# Fitting a minibinder to a DUF4160 protein

The binder covers a patch of the Leptolyngbyaceae DUF4160 domain-containing protein where a strand and loop, bearing acidic and nonpolar side chains, adjoin a helix bearing lysines.

Target sequence: MVKVFTYGSVVVQVLTRDEHSPPHVPVVSPNYSVELDISAPEIVVKPSSRKARIKNTPKFIKEAIAEVTVRREECKNIWKQYVNKGEFIDD

Starting minibinder, 91 residues: HDEYDYDNLSEEEKEDYKDLAINLIKMARRYKPGKASIVDKAIEAYKNGDEKAFRKYVREMFGLSEEDEEDSEDYYFELELAVRAYLEYFQ

Binder helix 1 lies across this patch. Its Asp16 and Asp19 pair with target Lys62, while its Lys26 and Arg30 pair with target Glu42 and Asp37, respectively. All structures and binding changes here are computed predictions, unconfirmed by measurement. Mutations are always in the binder, and each mutant is compared with the baseline, the best design so far.

## Mutant 1

Problem: Is Asn23Tyr/Tyr75Lys predicted to hurt or help binding?

Solution: It hurts greatly, and no reliable pose emerges. Binder Asn23 ordinarily hydrogen-bonds to the backbone of target Ile43 and Val45, whereas binder Tyr75 makes no lasting contact. A bulky ring probably cannot reproduce the small amide's fit.

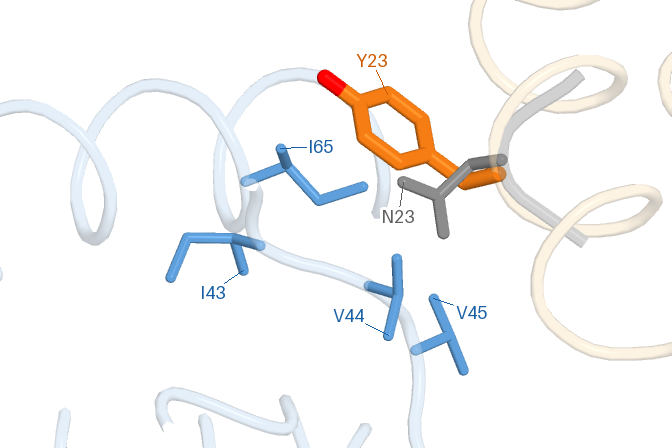
Asn23Tyr is shown with the old side chain gray, the new one orange, and target Ile43, Val44, Val45 and Ile65 blue. Throughout, dashed lines are the polar contacts of just the one model drawn; the discussion ignores those that don't recur across predictions.

## Mutant 2

Problem: If we swap in Asp19Asn/Glu78His, does the predicted hold change?

Solution: Not really, so the baseline stays. The pose shifts, binder residue 19 loses its salt bridge to target Lys62, and binder residue 78 stops grazing target Lys55 and Pro58. That bridge appears dispensable.

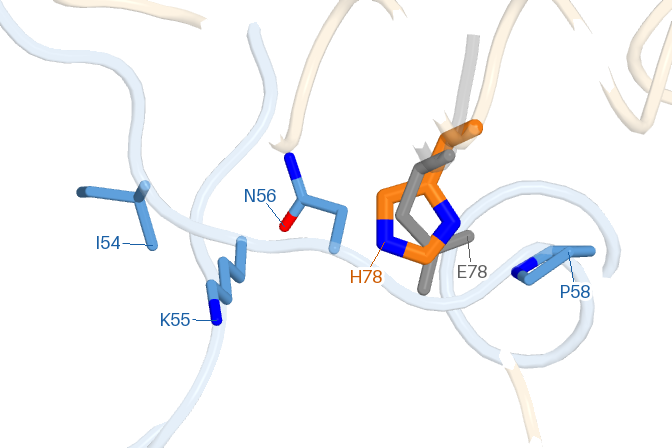
Glu78His is shown with target Ile54, Lys55, Asn56 and Pro58.

## Mutant 3

Problem: How should Arg30Tyr/Asp68Tyr compare with the baseline?

Solution: It probably underperforms, and cannot be placed confidently. Binder Arg30 normally bridges to target Asp37, hydrogen-bonds to the target's Glu42 backbone and rests against its Val44. Binder Asp68, in a loop, has no steady partner, so suspicion falls on losing arginine.

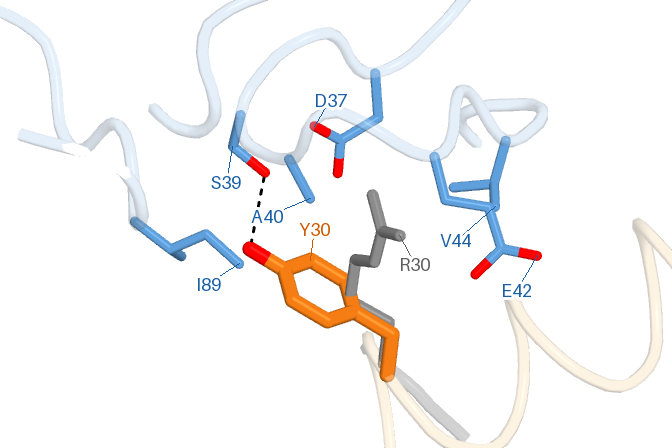
Arg30Tyr is shown with target Asp37, Ser39, Ala40, Glu42 and Val44.

## Mutant 4

Problem: Say whether Arg30Ala/Leu64Ile should hurt or help binding.

Solution: It hurts predicted binding and leaves the pose uncertain. Binder Leu64 is a loop residue without stable target contacts. The likelier cause is alanine at 30, which lacks arginine's reach and charge.

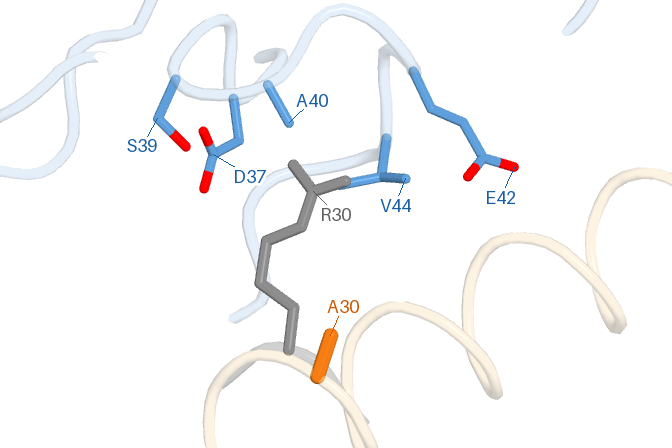
Arg30Ala is shown with target Asp37, Glu42 and Val44.

## Mutant 5

Problem: With Asp2Asn/Asp74Phe, does the binder hold on any differently?

Solution: Yes, it is predicted to hold better, and both mutations enter the baseline. Binder residue 2 remains unengaged. On binder helix 4, Phe74 brushes target Asn56 where aspartate had no steady contact, while binder Leu24 leaves target Val45. These small changes do not readily explain the gain.

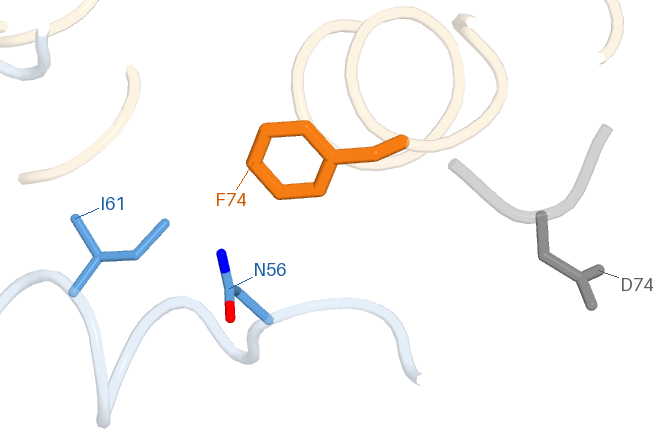
Asp74Phe is shown with target Asn56 and Ile61, the old binder overlaid on the new pose.

## Mutant 6

Problem: Evaluate Asn23Tyr/Phe74Tyr against the baseline.

Solution: It probably underperforms by a wide margin. No dependable pose remains to inspect. Replacing binder Asn23, with its bonds to the target backbone, looks more disruptive than adding a hydroxyl to the lightly engaged binder Phe74, though either could contribute.

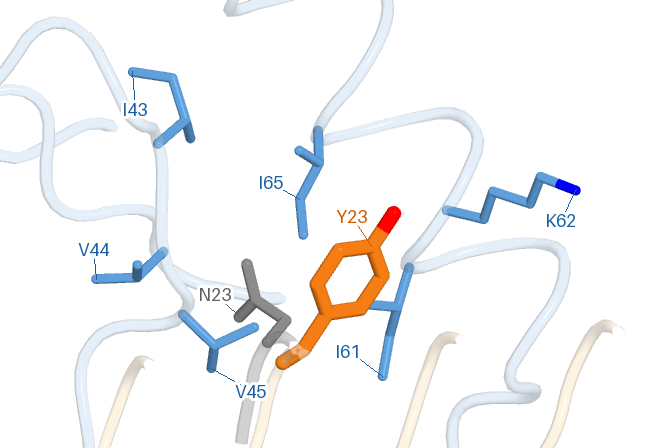
Asn23Tyr is shown with target Ile43, Val45, Ile61 and Ile65.

## Mutant 7

Problem: Does Glu15Asp/Arg30Ser hurt or help?

Solution: It hurts predicted binding badly, with no convincing placement. Binder Glu15 has no regular partner to lose, whereas serine at 30 is presumably unable to replace arginine's links to target Asp37 and Glu42.

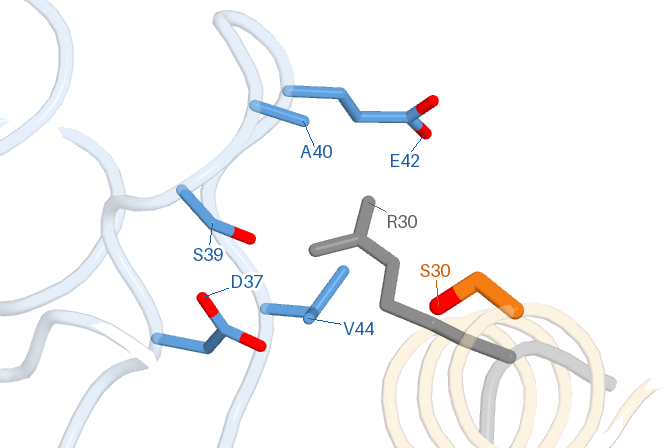
Arg30Ser is shown with target Asp37, Glu42 and Val44.

## Mutant 8

Problem: If we introduce Asn23Glu/Arg30Asn, does the grip change?

Solution: Yes, the predicted grip is far weaker, and the pose is unresolved. Both original side chains hydrogen-bond to the target backbone and flank target Val44. Glutamate lacks the amide's donor group and asparagine lacks arginine's charge, so both mutations may cost something.

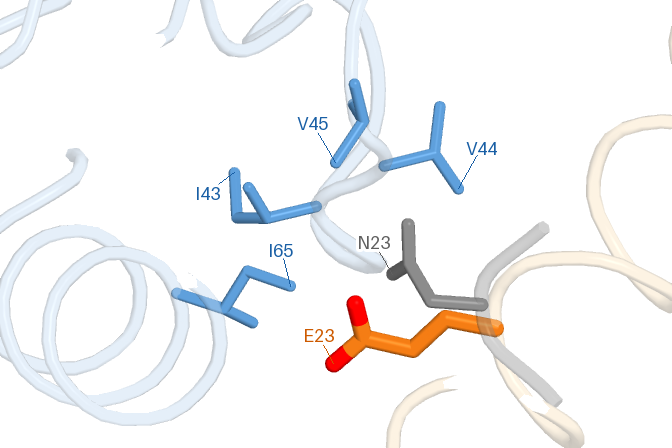
Asn23Glu is overlaid on the earlier pose beside target Ile43, Val44, Val45 and Ile65.

## Mutant 9

Problem: How does Arg30Gln/Glu78Asp measure up to the baseline?

Solution: It probably falls far short, yielding no trustworthy pose. Binder Glu78 only skims the target in the baseline. Glutamine at 30 is fairly long and can donate hydrogen bonds, suggesting that the site near target Asp37 also needs positive charge.

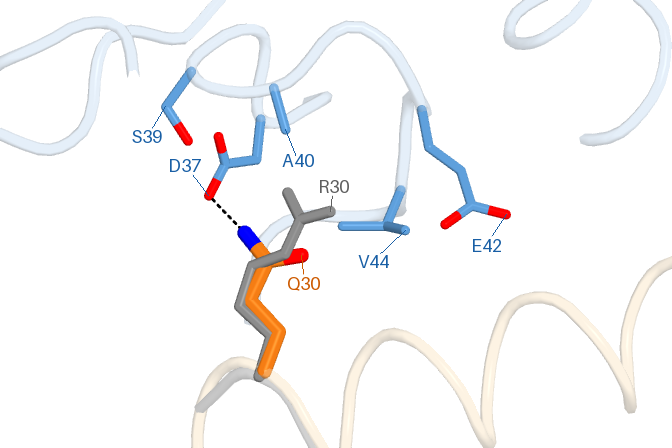
Arg30Gln is shown with target Asp37, Glu42 and Val44.

## Mutant 10

Problem: Would you expect Gly63Glu/Glu80Lys to hurt or help?

Solution: It helps predicted binding, and both mutations are carried forward. Neither position, in a loop and helix 4 respectively, steadily touches the target before or after. Binder Tyr31 gains packing against target Lys46, while binder Asp19 loses packing against target Lys62. The benefit may be indirect.

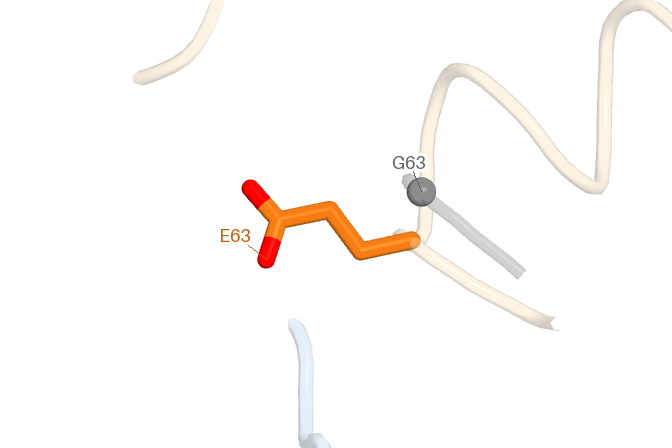
Gly63Glu is shown with the old binder overlaid on the new pose and no target residue close enough to draw.

## Mutant 11

Problem: Does swapping in Lys26Asp/Phe74Tyr alter the hold?

Solution: Yes, the modelled binder loses much of its hold. Binder residue 26 gives up its salt bridge to target Glu42 and merely grazes target Val44. Either ring at 74 packs against target Lys55, and binder Asp71 gains a bridge to target Arg53. Reversing the charge beside an acidic patch is the likelier culprit.

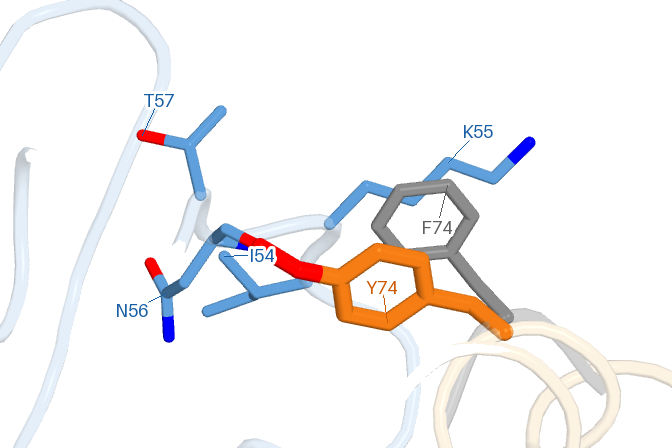
Phe74Tyr is shown with target Ile54, Lys55, Asn56 and Thr57.

## Mutant 12

Problem: Judge Asn23Tyr/Asp68Glu against the baseline.

Solution: It probably underperforms. Binder Tyr23 lies against target Lys62 and Ile65 without asparagine's backbone hydrogen bonds, and binder Met27 leaves target Val44. Binder Asp68 bridges to target Lys51 in this baseline, and glutamate drops that contact, so either mutation could be responsible.

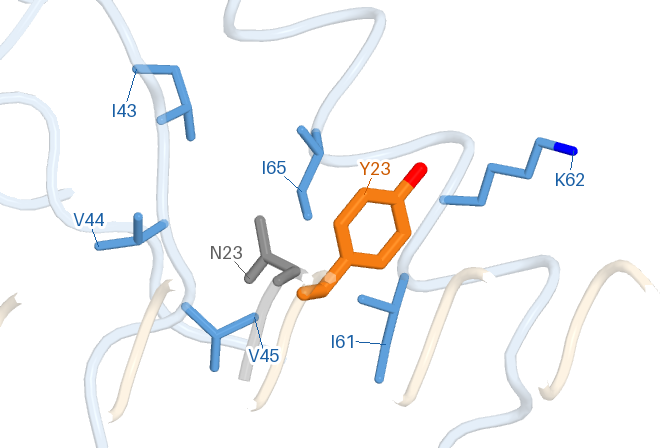
Asn23Tyr is shown with target Ile43, Val45, Lys62 and Ile65.

## Mutant 13

Problem: Say whether Glu12Lys/Phe62Glu is likely to hurt or help.

Solution: It hurts predicted binding. Binder residue 12 has no steady contact either way. On binder helix 3, Phe62 lightly touches target Pro47 and Ser48, which glutamate does not. The pose shifts and binder Phe74 leaves target Lys55, hinting that the ring at 62 helps seat the binder.

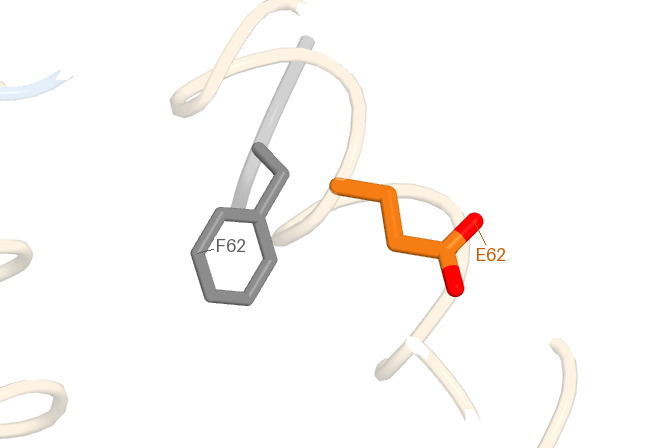
Phe62Glu is shown with the old binder overlaid on the new pose and no target residue within drawing range.

## Mutant 14

Problem: If we try Asp19Glu/Asn23Asp, is the hold any different?

Solution: Yes, it is predicted to loosen. Binder Glu19 keeps the bridge to target Lys62 and adds packing. Binder Asp23 still touches target Ile65 but loses both backbone hydrogen bonds. Aspartate nearly matches asparagine in shape, which suggests that donating hydrogen bonds matters beyond size.

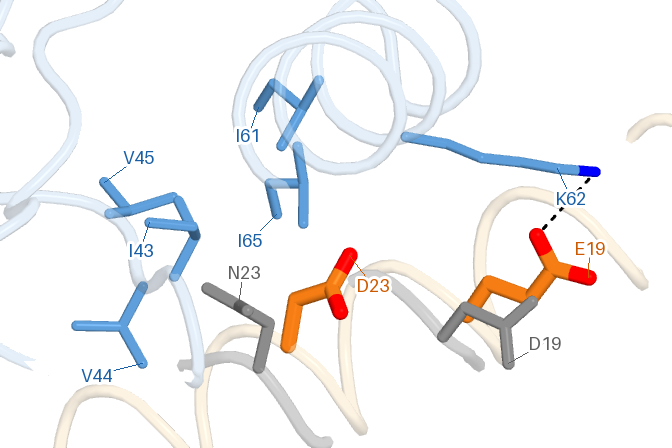
Asn23Asp and Asp19Glu are shown with target Ile43, Val45, Lys62 and Ile65.

## Mutant 15

Problem: Where should Asp16Phe/Phe62Ala stand relative to the baseline?

Solution: Probably far below it, with no credible pose. Binder Asp16 normally rests on target Pro58 and pairs with target Lys62. Phenylalanine cannot make that salt bridge, and alanine removes the binder's ring at 62. The two effects cannot be separated.

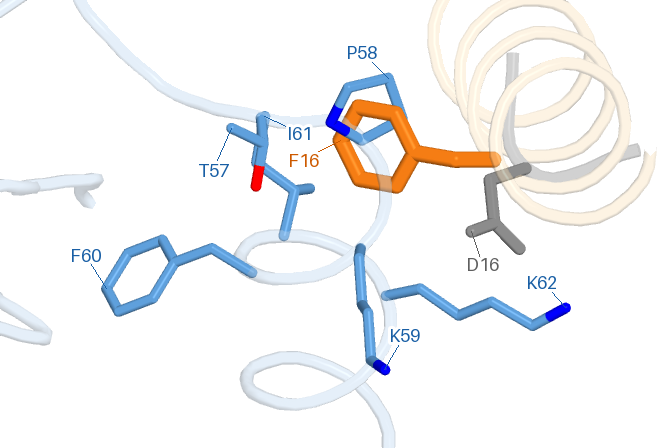
Asp16Phe is overlaid on the earlier pose beside target Pro58, Lys59 and Lys62.

## Mutant 16

Problem: Does Glu12Met/Ser72Tyr hurt or help?

Solution: It helps predicted binding and becomes the baseline. Neither position makes steady target contact before or after, so the effect seems indirect. Binder Phe62 gains a backbone hydrogen bond with target Arg53, binder Asp71 bridges to target Lys55, and binder Asp19 regains packing against target Lys62. Meanwhile, binder Leu20 leaves target Ile61, and binder Asn23 loses its contacts with target Ile43 and Val44.

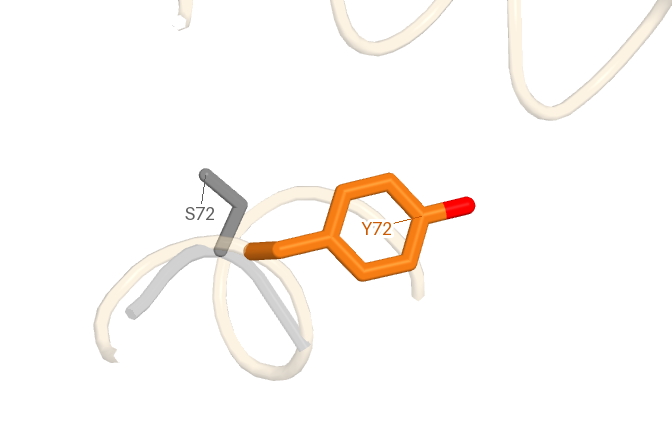
Ser72Tyr is shown with the old binder overlaid on the new pose and no target residue near enough to draw.

## What does this target want?

The best design is mutant 16, predicted to bind far better than the start. It carries Asp2Asn/Glu12Met/Gly63Glu/Ser72Tyr/Asp74Phe/Glu80Lys.

Final sequence: HNEYDYDNLSEMEKEDYKDLAINLIKMARRYKPGKASIVDKAIEAYKNGDEKAFRKYVREMFELSEEDEEDYEFYYFELKLAVRAYLEYFQ

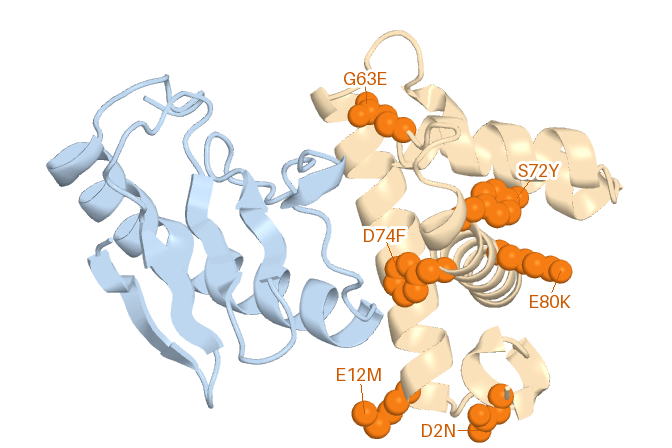
The final complex is shown with the target pale blue, the binder pale orange, and side chains that differ from the start as orange spheres.

Because mutations come in pairs, each position's role is an inference. The predictions favor a helix 1 whose charges complement the target: binder Arg30 and Lys26 facing target Asp37 and Glu42, and binder Asp16 facing target Lys62. The charge at binder position 19 seems optional. Binder Tyr17 and Leu20 supply nonpolar surface over target Pro58, binder Met27 covers target Val45 and Pro47, and binder Tyr31 hydrogen-bonds to target Asp37, although these four are never varied. A small neutral amide is favored at binder position 23, even though the final model retains only its packing against target Ile65.

Beyond helix 1, the favored design keeps phenylalanine at binder positions 62 and 74, the latter against target Lys55. Binder residues 62 and 63 make backbone hydrogen bonds with target Arg53, and binder Asp68 and Asp71 pair with target Arg50 and Lys55.

The predictions disfavor designs that replace binder Arg30 or Asn23, make position 26 acidic, or remove the ring at 62. Every gain comes from keeping the contact residues of helix 1 and changing positions that have no steady target contact beforehand.